# Side-chain edits in a minibinder against acireductone dioxygenase

Target, a eukaryotic acireductone dioxygenase: MSVFEAWYMDEESGEDQRLPHKLSPNQPVSVQQLEHIGVFHWKLNADIYENDPELQKIREEKGYSFMDIITIHPDKLPDYQNKLKMFYEEHLHLDDEIRYILEGSSYFDVRDEGDRWIRIAVSKGDLITLPAGIYHRFTVDESNYTKAMRLFVGEPVWKAYNRPADDFDIRKEYVNSLGSS

Starting binder: QQQEIEIYLNSDKLYDENLGYYQRRREREKDTPEAANLDAQIAAFEEAGRKHPRGSGSIRIVIKADV

Co-folded model of the target and the binder:
């Protein structure tokens, strides 16, 4: 079982996207650094997600009115290899991305203000939010398995905009927000 | 190329809002290939709603969708 952690990626490696890609020596990224770029995290008890007062409180406070649960696994996701490639394309969304890992593990990669890749390892019990306008991508790790709750404020819009996507107002707002911290 | 996905809603209000979303999509997309899938998704919501009296807590719905 992995602990929630993040690190700067070895971007020169041509290795499998599902490997850790840590630098030698490792350059860890703290929760505080993630919060500075608008990435937030909660640890919840995923065994009780169906009736979890903590999850209910978060959903009420944040307005997460929609949800579904998806499974990413070779036996469950049609066209798995092409889907993995699609998820790994660097992109942004116009809304926050909220994911709560119920089983398994995976990586979310985000760009920091210096345009470096940070890899974030998530596993069972991790709820993570990526801010609207942040460039990011997703991959499974070597386990090839994650079951995740996807949450949304209002009606879902799952549209991804591959980089370059700098002309969206939300992207400009996100970048400007980094200058105020 | 769809998978079964789960939806857990813990109030009648959320159930109504989520069902309403699929119903509005069905009307907007009525002349597209997605219409039949939306019909099936709405039917799944309605079946789950019949099985779970209002006020009874969490309701689980299983639908098929692209991820």
């Amino acid at each position: 079982m992995s602990v929630f952690e993040a690190w700067y990626m070895d971007e020169e490696s041509g290795e499998d996207q599902r490997l850790p890609h840590k630098l030698s020596p490792n350059q860890p990224v703290s929760v505080q650094q993630l919060e500075h770029i608008g990435v937030f995290h909660w640890k919840l008890n995923a065994d009780i997600y169906e009736n979890d007062p903590e999850l209910q409180k978060i959903r009420e406070e944040k307005g997460y009115s929609f949800m579904d649960i998806i499974t990413i696994h070779p036996d469950k996701l049609p066209d798995y290899q092409n889907k993995l490639k699609m998820f790994y394309e660097e992109h942004l969304h116009l809304d926050d991305e909220i994911r709560y890992i119920l089983e398994g593990s995976s990586y979310f990669d985000v760009r920091d203000e210096g345009d470096r890749w940070i890899r974030i390892a998530v596993s069972k019990g991790d709820l993570i939010t990526l801010p609207a306008g942040i460039y990011h991508r997703f991959t499974v790790d070597e386990s090839n398995y994650t079951k995740a709750m996807r949450l949304f404020v209002g009606e879902p819009v799952w549209k991804a905009y591959n980089r370059p996507a700098d002309d969206f107002d939300i992207r400009k707002e996100y970048v400007n927000s980094l200058g105020s911290s | 190329q769809q998978q079964e996905i789960e939806i857990y809603l813990n109030s009648d209000k959320l159930y109504d809002e989520n069902l309403g979303y699929y119903q509005r999509r069905r009307e907007r997309e009525k002349d597209t290939p997605e219409a039949a899938n939306l019909d099936a998704q709405i039917a799944a919501f309605e079946e789950a709603g019949r099985k779970h009296p209002r006020g009874s807590g969490s309701i689980r719905i299983v639908i098929k969708a692209d991820v």

All structures of the complex, and the binding effects judged from them, were computed rather than measured.

## E6→L/I7→L/R24→E

In the starting binder, the first reference, strand residue E6 paired backbones with target I69, and I7 lay against target M67 and D68. On the binder's first helix, R24 formed a salt bridge with target E155. The mutant was predicted to bind much more weakly and had no reliable placement. Repulsion between the new glutamate and E155 may have contributed, although no edit was isolated.

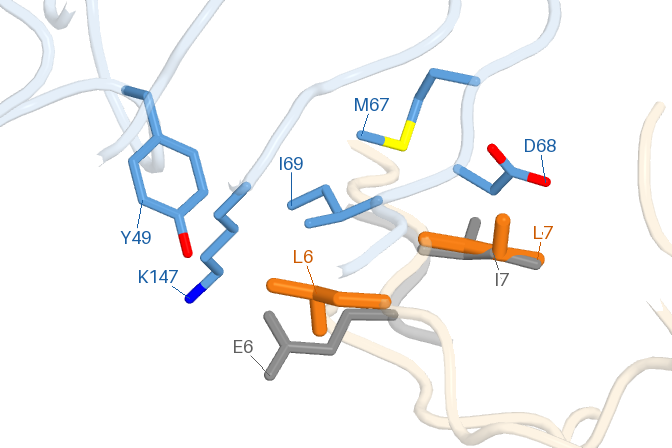
E6→L/I7→L overlaid on the reference pose near target M67, D68 and I69, with old side chains gray, new ones orange and target residues blue. The close-ups each come from a single predicted structure, whose polar contacts are dashed; a bond that most other predictions lack is treated as absent in the text.

## N10→E

Binder N10, in the loop after the first strand, hydrogen-bonded to target Q56. Glutamate here was predicted to be strongly deleterious, and the binding geometry became uncertain. A negative charge may be unwelcome so near target E50.

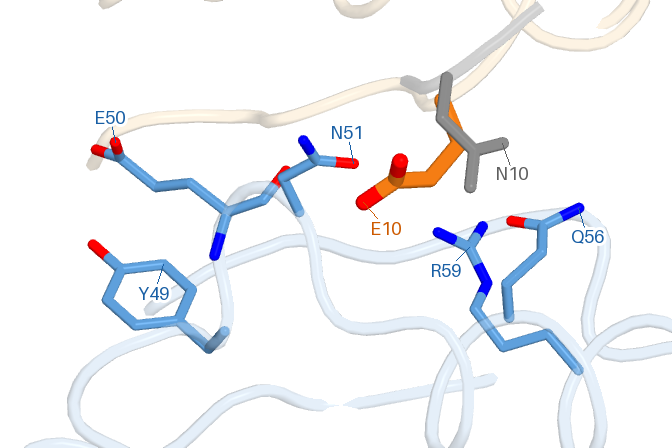
N10→E overlaid on the reference pose beside target E50 and Q56.

## Y21→K

The ring of binder Y21, on the first helix, rested against target F66, E155 and P156. The lysine mutant was expected to be a far weaker binder. No dependable complex emerged, suggesting that a possible charge pair with E155 could not replace a broad aromatic surface.

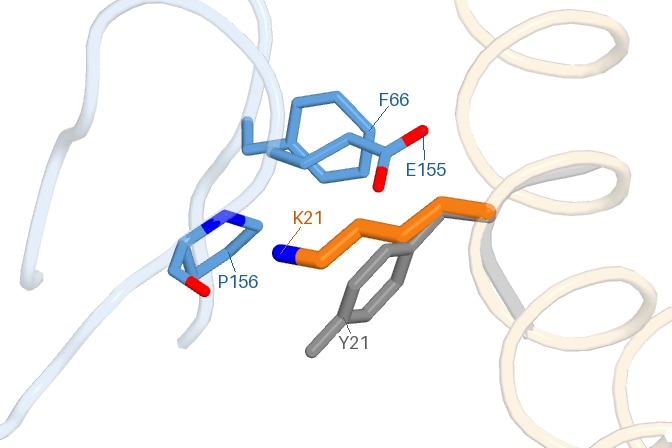
Y21→K overlaid on the reference pose near target F66, E155 and P156.

## Q3→R/N18→T/R24→K

Binder strand residue Q3 and helix residue N18 hydrogen-bonded to the backbones of target T71 and S65, respectively, while R24 paired with target E155. Much weaker binding was predicted, with no trustworthy pose. Backbone hydrogen bonds demand precise reach, so replacing either amide could have been costly.

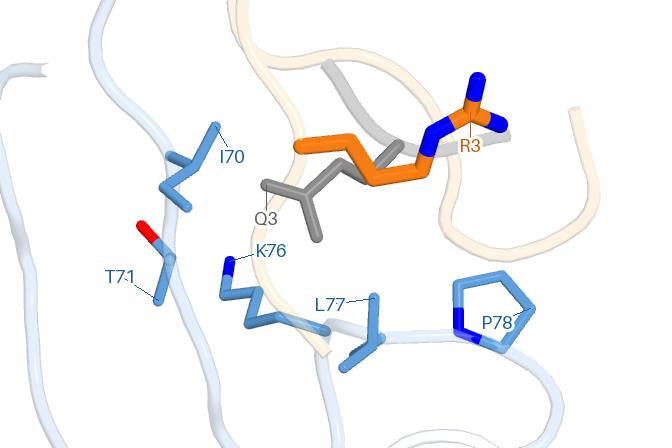
Q3→R overlaid on the reference pose near target T71 and K76.

## S58→I

From a binder loop, S58 made a hydrogen bond to the backbone of target E50. The edit was predicted to be deleterious, leaving the binder's position unresolved. Isoleucine has no hydroxyl to supply that bond, which may account for the loss.

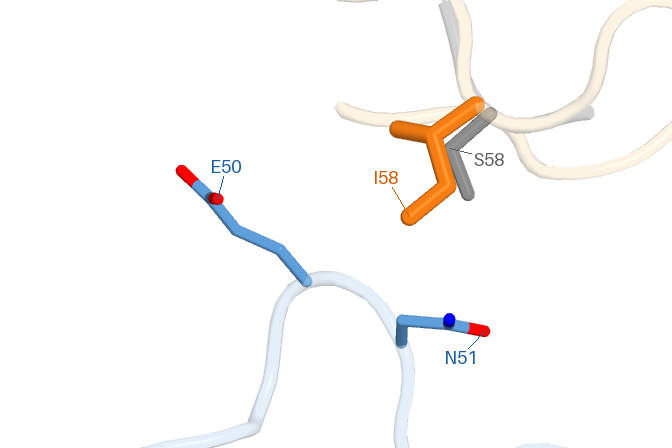
S58→I overlaid on the reference pose beside target E50 and N51.

## R28→H

R28, farther along the binder's first helix, only grazed target E155. The mutant was predicted to bind far more weakly and could not be placed with confidence. So slight a contact hardly explains this, though arginine's charge may have attracted E155 from a distance.

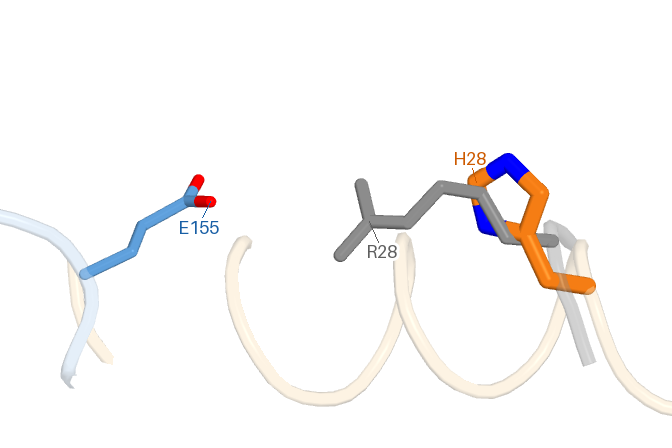
R28→H beside target E155.

## E6→H

Binder E6 leaned against target I69 as well as pairing with its backbone. Histidine was predicted to be strongly deleterious, and no convincing pose formed. Backbone pairing does not itself require glutamate, so the loss may reflect a missing negative charge near target K147.

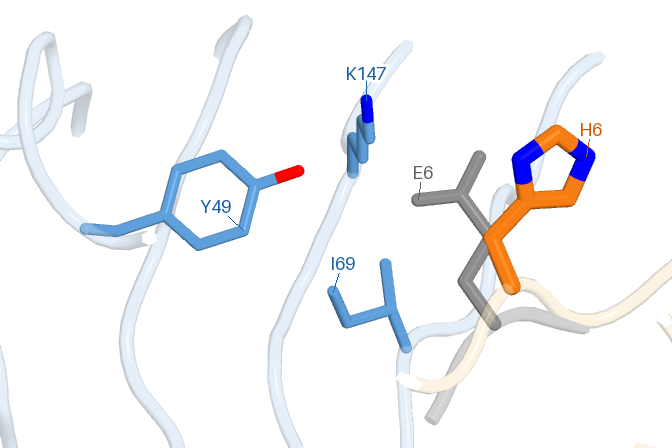
E6→H among target Y49, I69 and K147.

## I7→V/Y8→L/Y21→F

On the binder's strand, I7 contacted target M67 and D68, while Y8 touched target Y49, E50, M67 and I69 and hydrogen-bonded to E50. Helix residue Y21 met target F66, E155 and P156. This mutant was predicted to bind much more tightly and became the reference.

V7 only brushed its neighbors, and L8 kept target Y49, E50 and M67. F21 retained target F66 and E155 but exchanged P156 for S65 and G154. Binder Q3 gained a bond to the target K76 backbone, while binder N18 lost its F66 contact and S58 its hydrogen bond. Smaller side chains may have let the binder seat better, but no single edit can be credited.

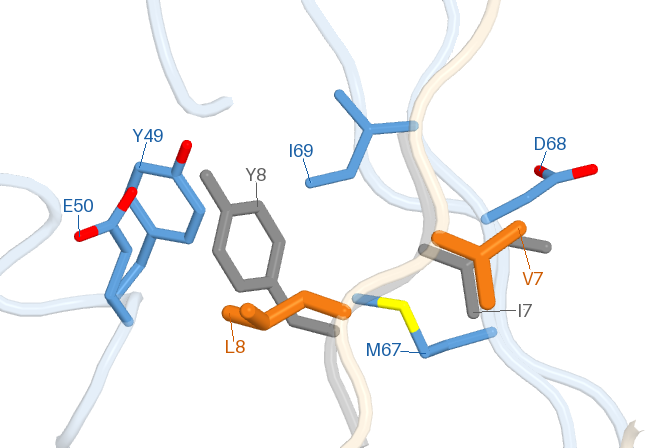
Y8→L/I7→V near target Y49, E50, M67 and D68.

## E17→Q/F21→G/S58→E

Binder helix residue E17 and loop residue S58 lightly touched target S65 and E50, respectively, while F21 covered the patch around target F66. The mutant was expected to be a much weaker binder, and its placement was uncertain. Glycine removes the ring and tends to destabilize helices, making it a likely culprit, though E58 could also have repelled target E50.

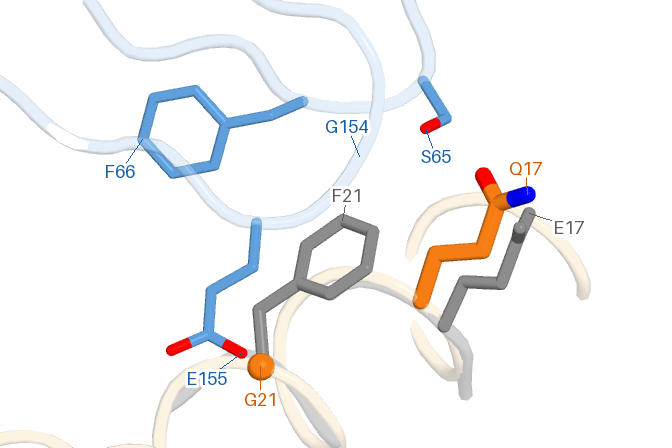
F21→G/E17→Q overlaid on the reference pose near target S65, F66 and E155.

## N18→Q/R24→K/R25→K

Along the binder's helix, N18 bonded to the target S65 backbone, and both arginines skimmed target E155. Weaker binding was predicted. Q18 lay against target F66 and bonded to the M67 backbone instead. K24 had no steady partner, K25 still skimmed E155, and binder R60 gained a hydrogen bond to target Y49. The new contacts apparently did not repay the loss of the S65 bond.

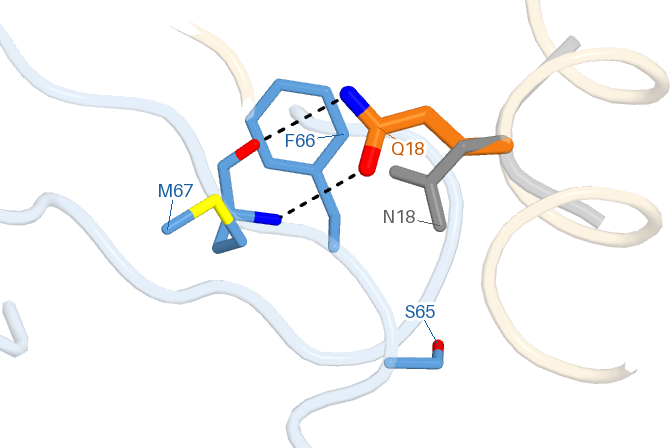
N18→Q beside target S65, F66 and M67.

## Q2→Y/F21→R/R28→H

Near the binder's N-terminus, Q2 grazed target P78. On the helix, F21 sat against target F66, and R28 formed a salt bridge with target E155 in this reference. The combination was predicted to be strongly deleterious and gave no reliable complex. As with lysine earlier, a flexible cation probably substituted poorly for the ring, and R28→H had already fared badly alone.

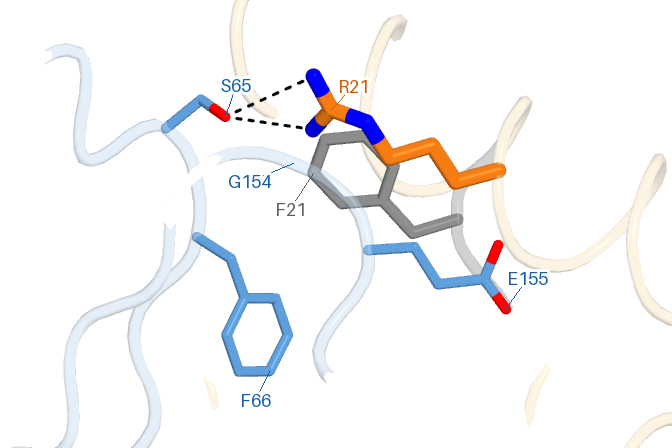
F21→R near target S65, F66, G154 and E155.

## Y22→M

Binder Y22 was another helix residue resting on target F66. With methionine, the binder was predicted to bind far more weakly, in no well-defined orientation. The rigid ring may be needed to enclose F66 or to support the binder's own fold.

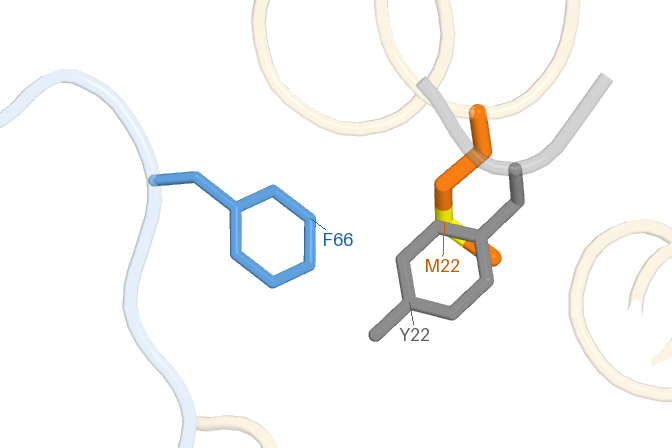
Y22→M beside target F66.

## N18→Q

This mutant changed only binder N18, the helix residue bonded to the target S65 backbone. It was expected to be a much weaker binder. Q18 again contacted target F66 and bonded to the M67 backbone, while binder Q3 lost target K76 and binder F21 lost target S65. The extra methylene probably nudged the interface out of alignment, and it was damaging without the earlier lysine edits.

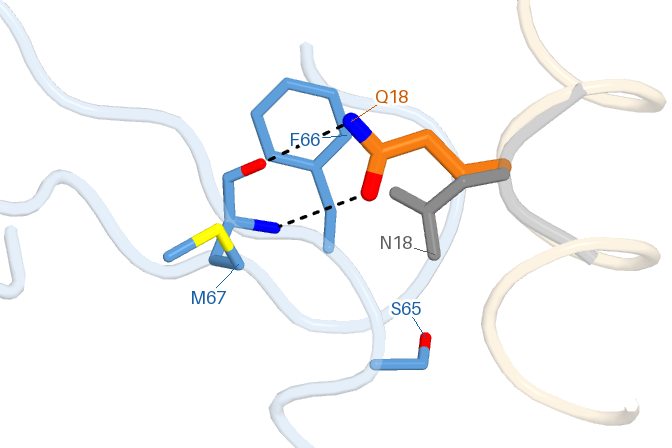
N18→Q with target S65, F66 and M67.

## L8→V

Binder strand residue L8 lay against target Y49, E50 and M67. Valine was predicted to be beneficial, and this mutant became the reference.

V8 kept Y49 and E50, while binder L9 took over the M67 contact. Binder N10 and N18 gained hydrogen bonds to the backbones of target E50 and M67, respectively. Valine is compact and favors strands, so it may have let its neighbors settle closer. An edit's value can lie beyond its own contacts.

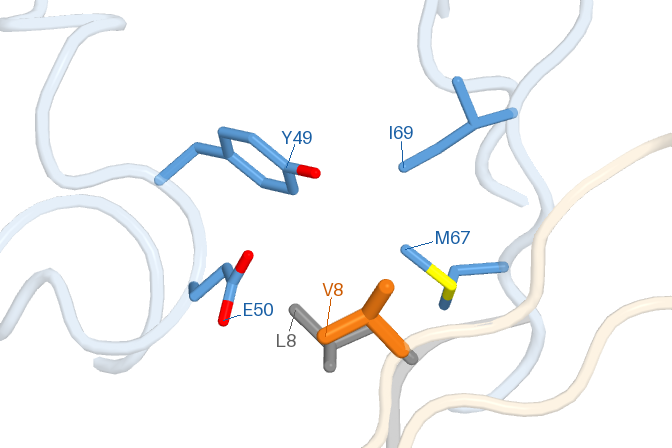
L8→V near target Y49, E50, M67 and I69.

## Q3→F/R25→N/V67→H

Binder Q3 bonded to the backbones of target T71 and K76, and R25 brushed target E155. The binder's C-terminal V67 nestled against target I70 and L77, its backbone bonding to target K83. The mutant was predicted to bind much more weakly and adopted a different pose. F3 met target K83 and F87, N25 had no steady partner, and H67 only grazed target M86, A160 and N162. Losing anchors at both chain ends probably allowed the rearrangement.

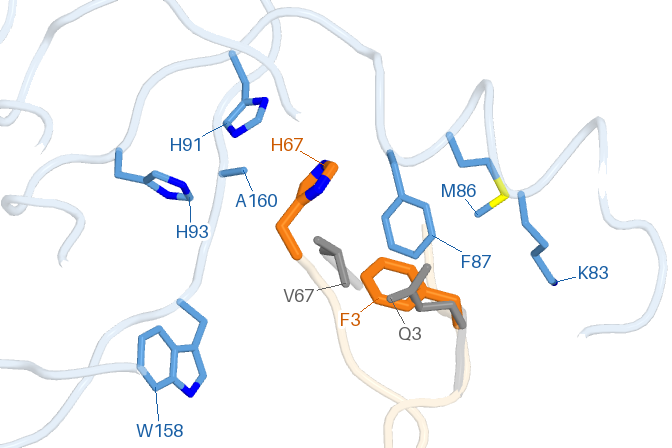
Q3→F/V67→H near target K83, M86, F87 and A160, with the old binder overlaid on the new pose.

## V7→Q

In the binder's strand, V7 now rested against target D68. Glutamine was predicted to be strongly deleterious. It kept that contact, but the pose shifted. Binder I5 and N18 gained contacts with target I70 and F66, while binder Q3, E6 and V8 lost their interactions with target K76, K147 and E50, respectively. A β-branched residue may hold this strand in place better.

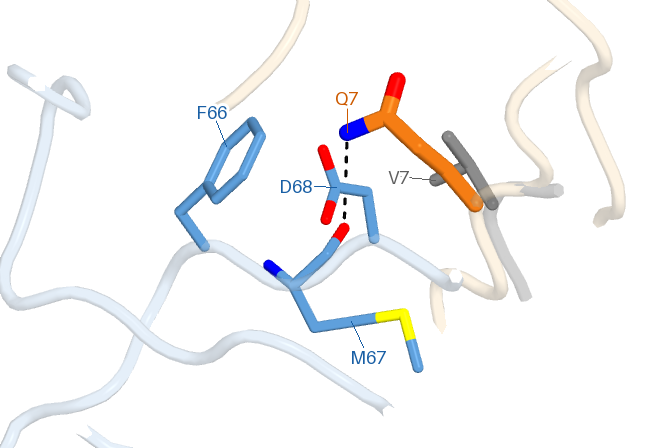
V7→Q near target F66, M67 and D68.

## Q3→M/E6→R/N10→L

Binder Q3 and N10 bonded to the target backbone at opposite ends of the first strand, and between them E6 formed a salt bridge with target K147. A far weaker binder was expected, with no credible pose. The edits removed both amides and put a positive charge near K147, and any of these changes could have mattered.

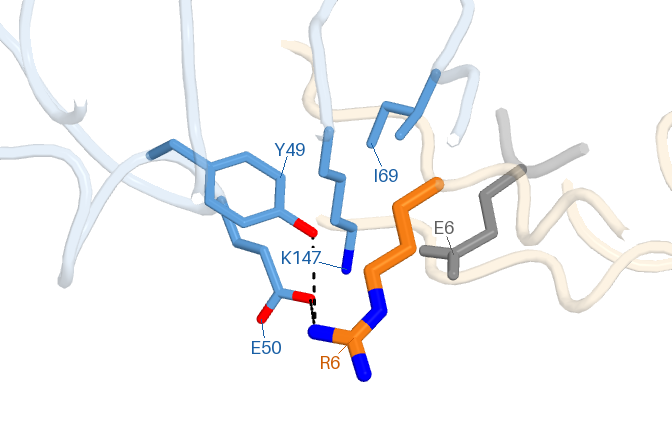
E6→R near target Y49, I69 and K147.

## F21→Y/R24→Q/R25→V

On the binder's helix, F21 contacted target S65, F66, G154 and E155, while the arginines only just reached E155. The mutant was predicted to bind much more weakly and lacked a dependable placement. The restored hydroxyl, the reduced positive charge and valine's poor fit in helices are all possible causes.

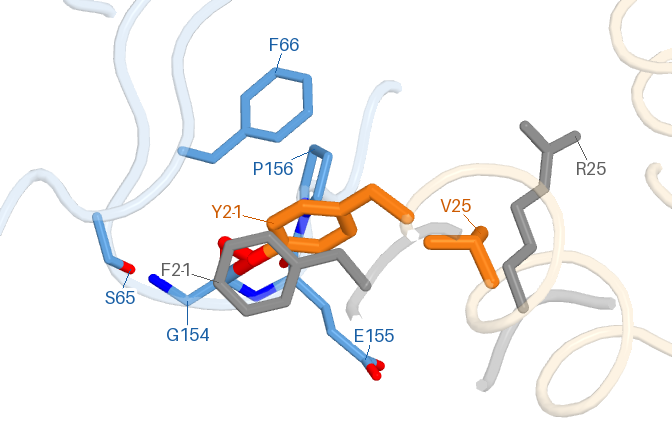
F21→Y/R25→V near target F66, G154, E155 and P156.

## The final design

The best design overall was the L8→V mutant, which differed from the start by I7→V/Y8→V/Y21→F and was predicted to bind much more tightly than it.

Final binder: QQQEIEVVLNSDKLYDENLGFYQRRREREKDTPEAANLDAQIAAFEEAGRKHPRGSGSIRIVIKADV

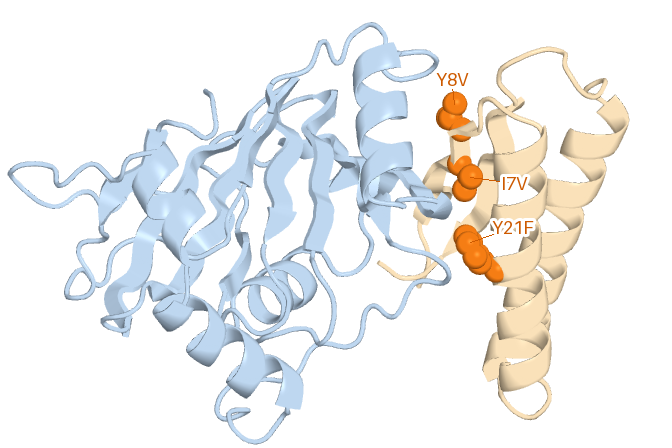
The final complex, with the target pale blue, the binder pale orange and the side chains that differ from the start as orange spheres.

## What this target wants from a binder

The predictions favored a binder strand paired with target I69, with compact valines at positions 7 and 8 and glutamate at 6 facing target K147. Binder Q3, N10, N18 and S58 supplied polar groups to bond with the target backbone. Their reach could matter too, since even glutamine was a poor substitute at 18. Binder V67 added a hydrophobic contact with target I70 and L77.

On the helix, the predictions favored aromatic rings at binder positions 21 and 22 around target F66, and arginine at 28 opposite target E155. They argued against replacing those rings with flexible chains or glycine, removing the charge at 6 or 28, and placing glutamine at 7, glutamate at 10 or isoleucine at 58.